Engineer: The target is an SGNH/GDSL hydrolase family protein from Bacteroidota: MRNYKRRYLGFATLLVAFTFIAASFQTPKNVLIIGDSISIGYTPFIQKALTDVNVEHNPGNGGPTTRGVQNIEKWLGDREWDVITFNFGLHDMVHRDSSNKYDVVKGKISVPLEDYRKNLQAIVDKLKETTATIIFINTTTVPENAAGRKVESPAQYNKIALEVMKKNKIEVLDLYKTSLTVHPANSKPGNVHYTEQGYELLAQPITDKIKSLLKK

The starting nanobody, numbered sequentially like the target, is: QVQLVETGGGLVQPGGSLRLSCAASGFTFQYSVMGWARQVPGKGLEWVSYIRRNGATEYQDSVKGRFTISRDNAKSTVYLQMNSLKPEDTAVYYCATFRRLRGGLVRIRSWGQGTQVTVSS

Analyst: All structures and binding outcomes here are computed predictions, untested by experiment.

Engineer: The first step gives the binder valine in place of Tyr31, isoleucine in place of Leu101 and tyrosine in place of Arg109. Tyr31 lies against the target around Pro28 and Arg79, Leu101 touches target Glu129, and Arg109 pairs with target Glu73 and Asp78. Do these mutations make it stickier?

Analyst: No, far less sticky in the prediction, with no reliable pose to show which mutation is responsible. The starting design remains the parent.

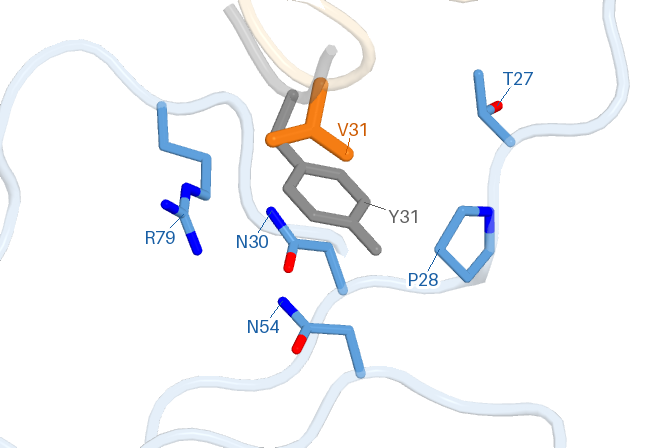
Valine (orange) in place of Tyr31 (gray), with target residues including Pro28 and Arg79 in blue. Only one of the repeated predictions is pictured each time, with dashes for its possible hydrogen bonds; only those that persist from model to model count as bonds in the text.

Engineer: Next come proline in place of Val33, serine in place of Arg53 and leucine in place of Arg107. On the target, the valine touches Glu80, the first arginine Glu80 and Asp82, and the second Glu129. Will the binder engage more strongly?

Analyst: No, much less strongly, as modeled. Its placement is uncertain; lost charge pairs or proline's backbone constraint could contribute.

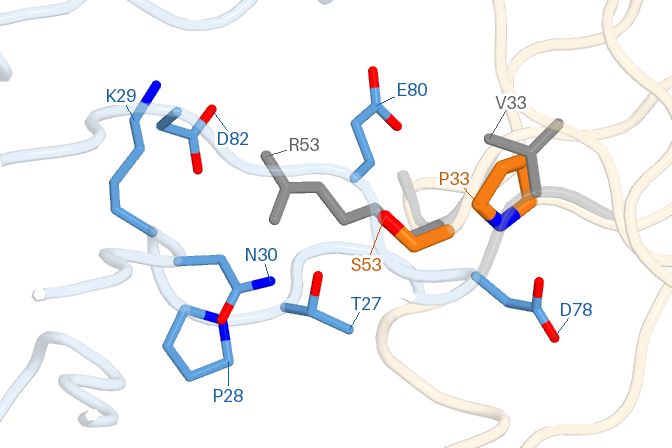
Serine in place of Arg53 and proline in place of Val33, overlaid on the parent's pose, with target Glu80 and Asp82.

Engineer: After tyrosine in place of Arg107 alone, changing the CDR3 residue that salt-bridges target Glu129, does it bind more or less avidly?

Analyst: Less avidly, the prediction suggests. No dependable pose emerges, but a neutral ring probably cannot replace the attraction to glutamate.

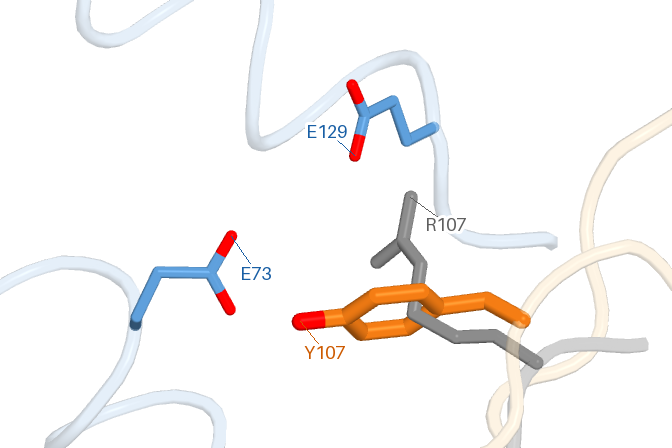
Tyrosine in place of Arg107, with target Glu73 and Glu129.

Engineer: Take leucine in place of Phe98, phenylalanine in place of Arg102 and threonine in place of Ser110. Arg102 hydrogen-bonds to the target backbone at Lys128, Thr130 and Ala132; the others graze target Asp78. Is this a poorer binder than the parent?

Analyst: Yes, predicted to be far poorer, with unresolved contacts. Phenylalanine's side chain cannot donate those hydrogen bonds, a plausible cause that this step doesn't isolate.

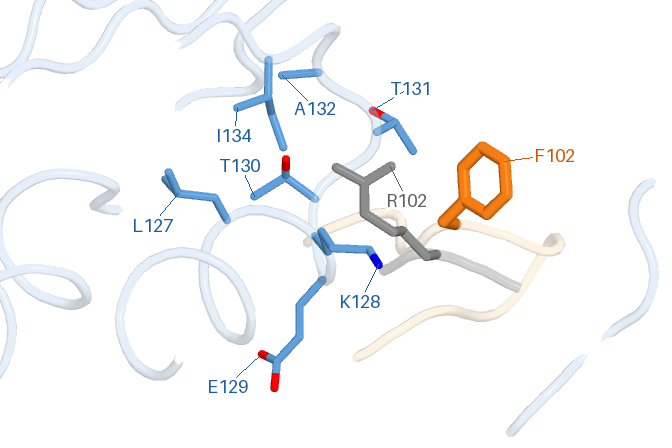
Phenylalanine in place of Arg102, with target Lys128, Thr130 and Ala132.

Engineer: What's the verdict on asparagine in place of Arg100, which reaches from CDR3 to pair with target Glu80 and touch target Thr131?

Analyst: Unfavorable, with much weaker predicted binding and no settled pose. Asparagine presumably lacks the reach and charge this spot needs.

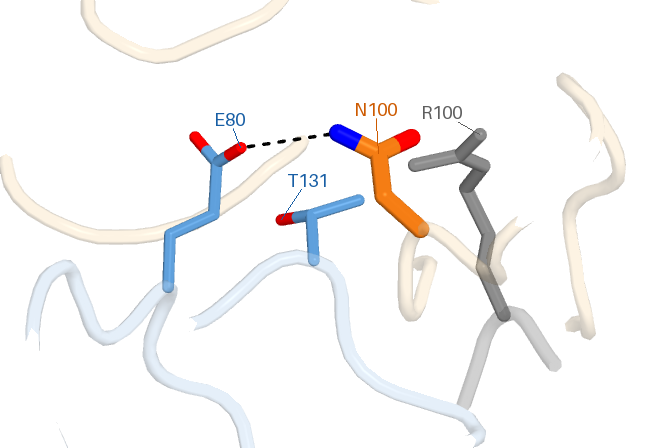
Asparagine in place of Arg100, with target Glu80 and Thr131.

Engineer: Now the binder gets tyrosine in place of Arg52, valine in place of Asn54 and alanine in place of Thr97. The arginine pairs with target Glu80, the asparagine has no lasting contact, and the threonine touches target Asp78. Is it stickier?

Analyst: No, it is computed to be far less sticky. With no trustworthy pose, the cause stays open.

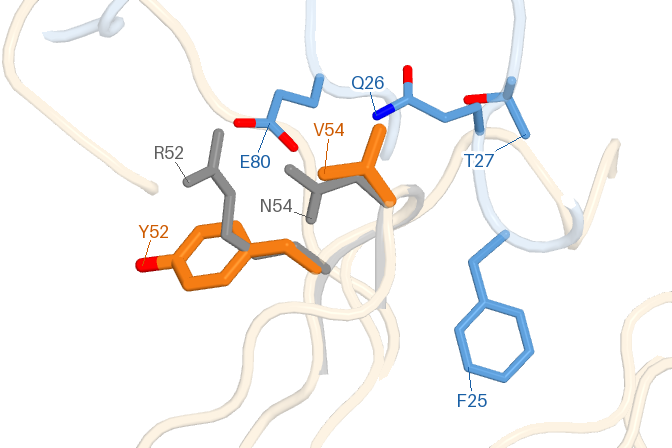
Valine in place of binder Asn54 and tyrosine in place of Arg52, overlaid on the parent's pose, with target Thr27 and Glu80.

Engineer: Will serine in place of Arg109, which bonds to target Glu73, Asp78 and the Gly77 backbone, let the binder engage more strongly?

Analyst: No, less strongly, by prediction. The new contacts are uncertain, but a short, neutral serine probably serves this acidic patch poorly.

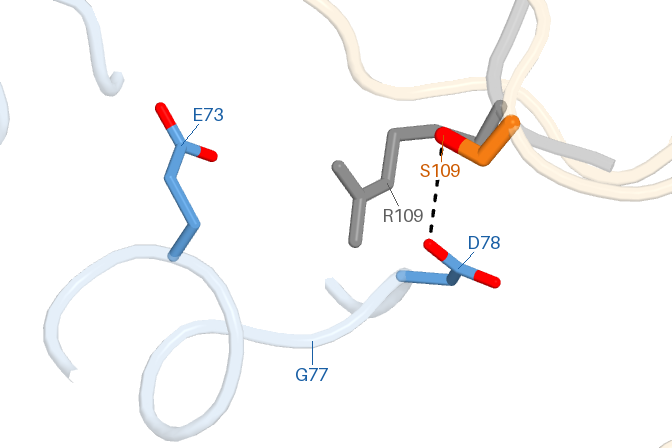
Serine in place of Arg109, with target Glu73, Gly77 and Asp78.

Engineer: After lysine in place of Arg52, a CDR2 partner of target Glu80, does it bind more or less avidly?

Analyst: More avidly, the model suggests, so this becomes the parent. Lysine holds no steady contact itself. Binder Phe27, Gln30 and Tyr31 gain contacts with target Asp78, Thr27 and Pro28, respectively, while others vanish, including Arg109's bridge to target Glu73. That exchange doesn't clearly explain the gain.

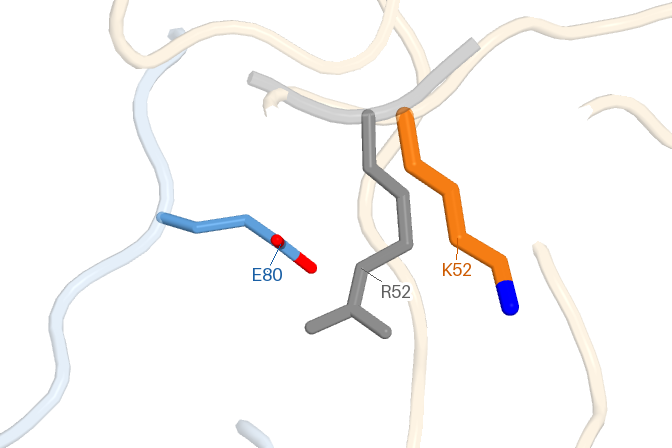
Lysine in place of Arg52, with target Glu80.

Engineer: Consider threonine in place of Tyr31, asparagine in place of Arg102 and tyrosine in place of Ser110. The old residues hydrogen-bond to the target's Pro28 backbone, its backbone around Thr130, and its Asp78, respectively. Is this a poorer binder than the parent?

Analyst: Yes, far poorer in the model, which cannot place it reliably. Shorter side chains at 31 and 102 may miss their partners, though the mutations can't be separated.

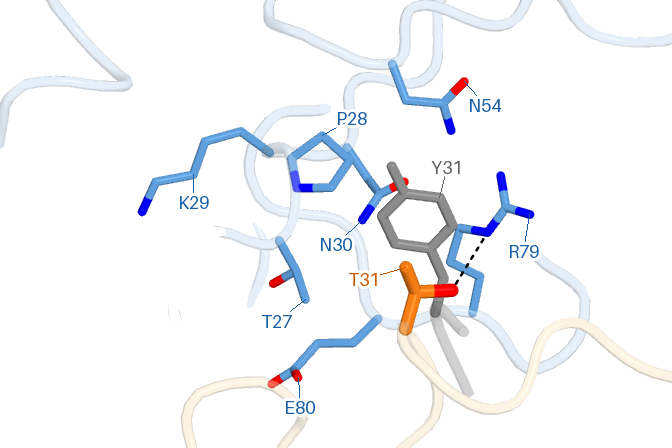
Threonine in place of Tyr31, with target Pro28, Asn30 and Arg79.

Engineer: What's the verdict on just glutamate in place of Tyr31, the CDR1 ring lying against target Pro28, Asn30, Asn54 and Arg79?

Analyst: Unfavorable, with far weaker binding expected, although glutamate hydrogen-bonds to target Asn30 and salt-bridges target Arg79. Binder Thr28 loses its bond to that arginine. Added negative charge near target Asp78 and Glu80 may outweigh the new pairing.

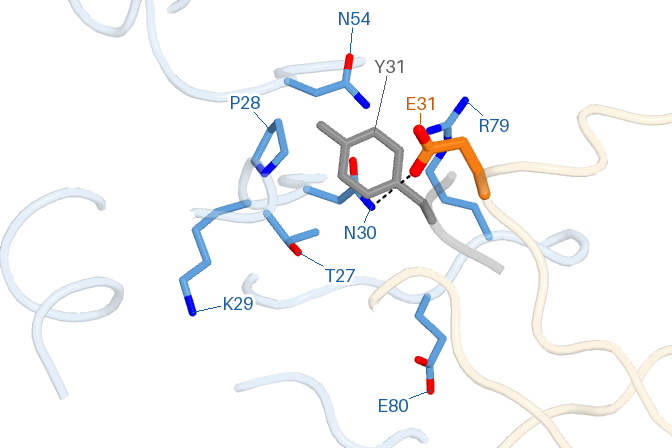
Glutamate in place of Tyr31, with target Asn30, Arg79 and Glu80.

Engineer: Next are arginine in place of Lys52, glycine in place of Leu105 and lysine in place of Arg109. Only Arg109 has steady contacts, with target Glu73, Gly77 and Asp78. Do they make the binder stickier?

Analyst: Yes, stickier by prediction, and all three carry forward. Lys109 salt-bridges target Glu73 and touches target Asp78, the restored Arg52 brushes target Glu80, and Gly105 has no lasting partner. Binder Arg99 gains a bridge to target Glu129. Better charge pairing may help, but no single mutation earns the credit.

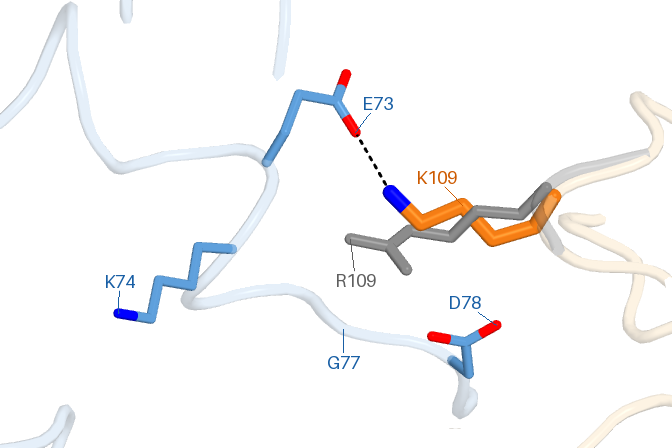
Lysine in place of Arg109, with target Glu73, Gly77 and Asp78.

Engineer: Take proline in place of Phe27, methionine in place of Tyr31 and phenylalanine in place of Ser110. Phe27 grazes target Asp78, Ser110 hydrogen-bonds to it, and Tyr31 covers the target patch around Asn30. Will the binder engage more strongly?

Analyst: No, less strongly, as computed. Pro27 has no stable contact, Met31 keeps only part of tyrosine's patch, and Phe110 rests against target Asp78. That aspartate loses hydrogen bonds from binder positions 97 and 110, which may be costly.

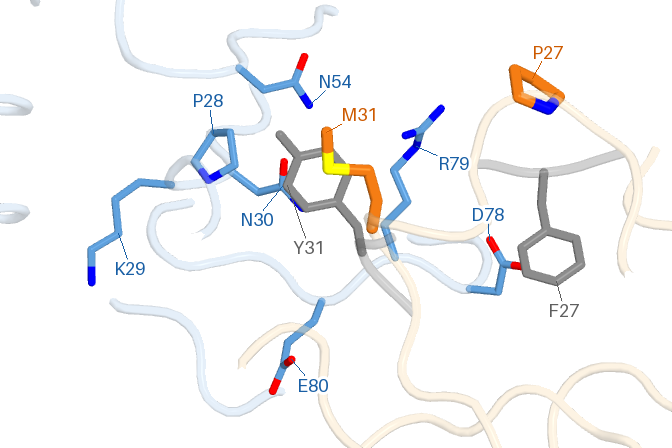
Methionine in place of Tyr31 and proline in place of Phe27, with target Asn54, Asp78 and Arg79.

Engineer: Now come arginine in place of Gln30, asparagine in place of Tyr31 and serine in place of Arg53. Gln30 touches target Thr27, Tyr31 covers its usual patch, and Arg53 pairs with target Glu80 and Asp82. Does it bind more or less avidly?

Analyst: More avidly, it seems from the model, making this the parent. Arg30 and Ser53 lack steady contacts, and Asn31 touches only target Arg79. However, binder Arg52 now bridges target Glu80, and Lys109 bonds to target Asp78 and the Gly77 backbone. Those gains may offset the losses, though each mutation's share is unknown.

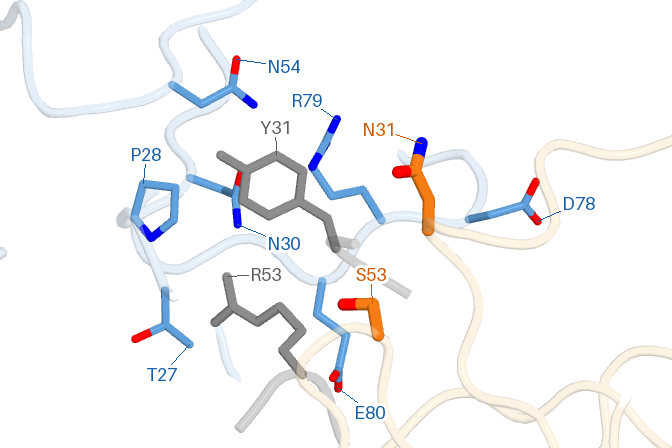
Asparagine in place of Tyr31 and serine in place of Arg53, with target Arg79 and Glu80.

Engineer: Consider isoleucine in place of Val33, proline in place of Arg100 and tyrosine in place of Arg102. Val33 and Arg100 meet target Glu80, while Arg102 holds the target backbone around Thr130. Is this a poorer binder than the parent?

Analyst: Yes, predicted to be much poorer, without a credible pose. Losing both arginines is a likely reason, and proline might also distort CDR3.

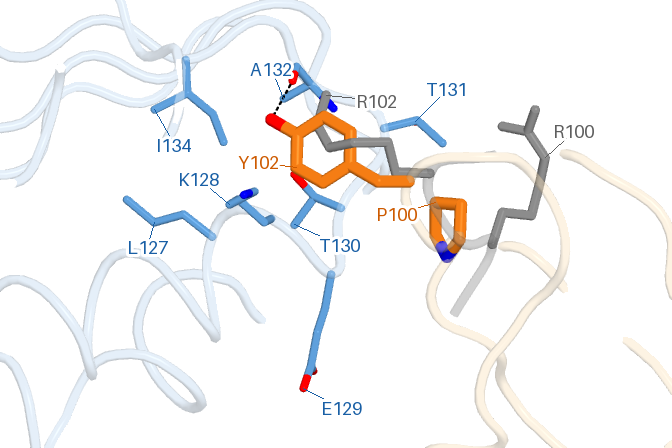
Tyrosine in place of Arg102 and proline in place of Arg100, with target Lys128 through Ala132.

Engineer: At those same contacts, what's the verdict on asparagine in place of Val33, leucine in place of Arg100 and tyrosine in place of Arg102?

Analyst: Unfavorable, with far weaker modeled binding and a shifted pose. Asn33 still touches target Glu80, Leu100 only skims the surface, and Tyr102 keeps just the main-chain bond to target Glu129. Bulk apparently cannot replace the arginines' polar contacts.

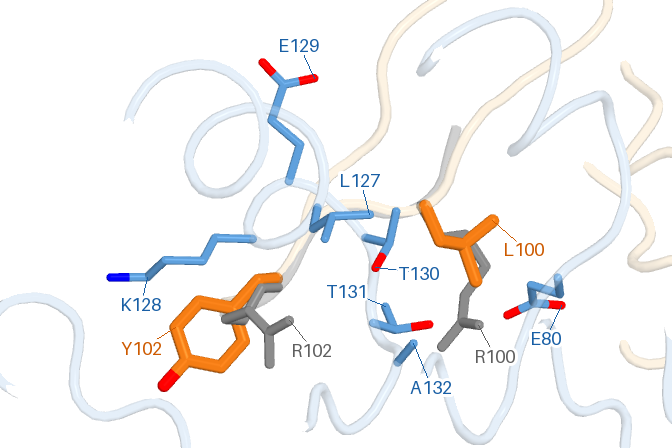
Tyrosine in place of Arg102 and leucine in place of Arg100, with target Glu80, Glu129 and Thr131.

Engineer: Next are isoleucine in place of Asn31, asparagine in place of Ser32 and glutamine in place of Lys109. Asn31 touches target Arg79, Ser32 grazes target Asp78, and Lys109 salt-bridges that aspartate. Is the binder stickier?

Analyst: No, far less sticky by prediction, and its position is unclear. Losing the charge at 109 would fit the earlier serine result, but the other mutations may contribute.

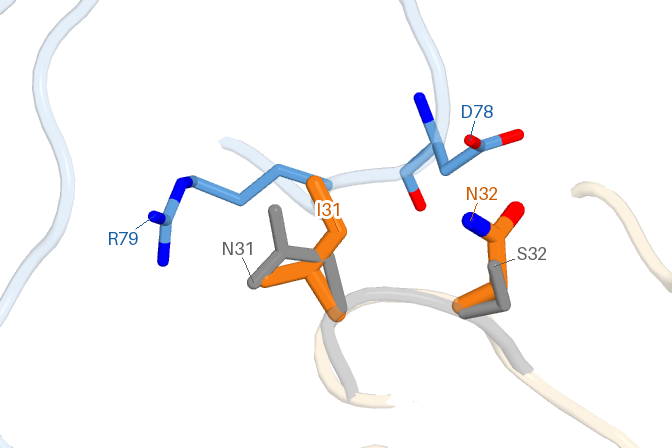
Isoleucine in place of Asn31 and asparagine in place of Ser32, overlaid on the parent's pose, with target Asp78 and Arg79.

Engineer: Take alanine in place of Thr28, lysine in place of Arg99 and phenylalanine in place of Arg100. Thr28 brushes target Asp78, Arg99 bridges target Glu73 and Glu129, and Arg100 pairs with target Glu80. Will it engage more strongly?

Analyst: No, much less strongly in the model, with no convincing pose. Losing Arg100 might suffice, given the earlier asparagine result there.

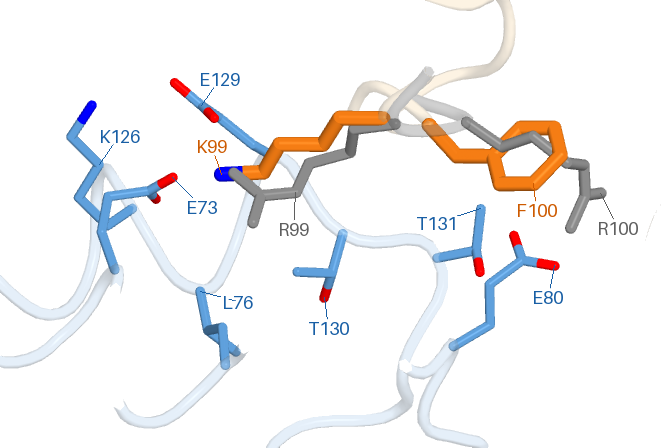
Phenylalanine in place of Arg100 and lysine in place of Arg99, with target Glu73, Glu80 and Glu129.

Engineer: Now come leucine in place of Phe27, lysine in place of Val33 and asparagine in place of Arg99. On the target, the old residues respectively graze Asp78, touch Glu80, and bridge Glu73 and Glu129. Does it bind more or less avidly?

Analyst: Far less avidly, the prediction suggests, with contacts undetermined. A charge added at 33 apparently doesn't compensate for one removed at 99, though neither is isolated.

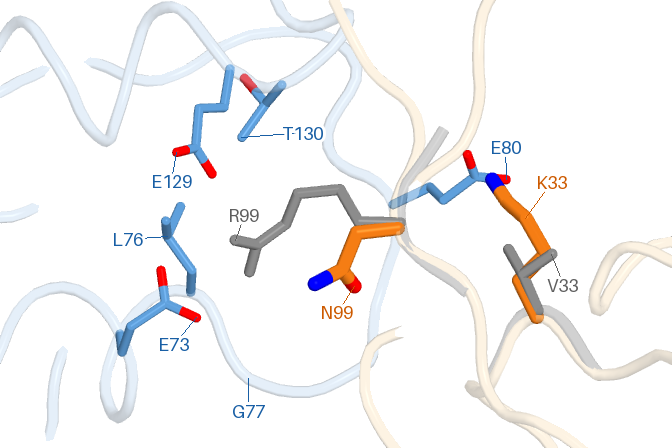
Asparagine in place of Arg99 and lysine in place of Val33, with target Glu73, Glu80 and Glu129.

Engineer: Which design comes out best?

Analyst: The current parent, with a confidently modeled interface and far better predicted binding than the start. Its differences are Arg30, Asn31, Ser53, Gly105 and Lys109: QVQLVETGGGLVQPGGSLRLSCAASGFTFRNSVMGWARQVPGKGLEWVSYIRSNGATEYQDSVKGRFTISRDNAKSTVYLQMNSLKPEDTAVYYCATFRRLRGGGVRIKSWGQGTQVTVSS

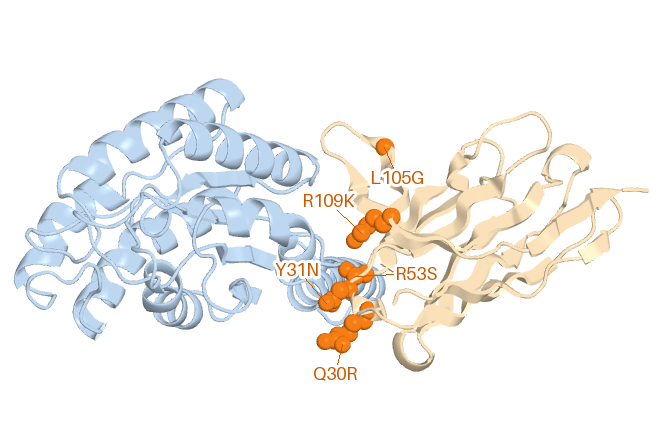
The final complex, with the target pale blue, the binder pale orange and side chains that differ from the start as orange spheres.

Engineer: What does this target want from a binder?

Analyst: The predictions favor long, positive side chains, mostly in CDR3, facing acidic loop and helix residues. Binder Arg99 and Arg107 pair with target Glu73 and Glu129, Arg52 and Arg100 with target Glu80, and Lys109 with target Asp78. Binder Arg102 hydrogen-bonds to the target backbone where a helix runs into a loop, while Asn31 and Val33 lie against target Arg79 and Glu80.

Single mutations support keeping the charge at binder positions 100, 107 and 109; the case for 99 and 102 rests on contacts and combined mutations. Lysine or arginine can serve at 52 and 109, and Tyr31 and Arg53 are replaceable in at least one combination. The predictions disfavor glutamate at 31 and trading the CDR3 interface charges for neutral side chains, whether small or aromatic.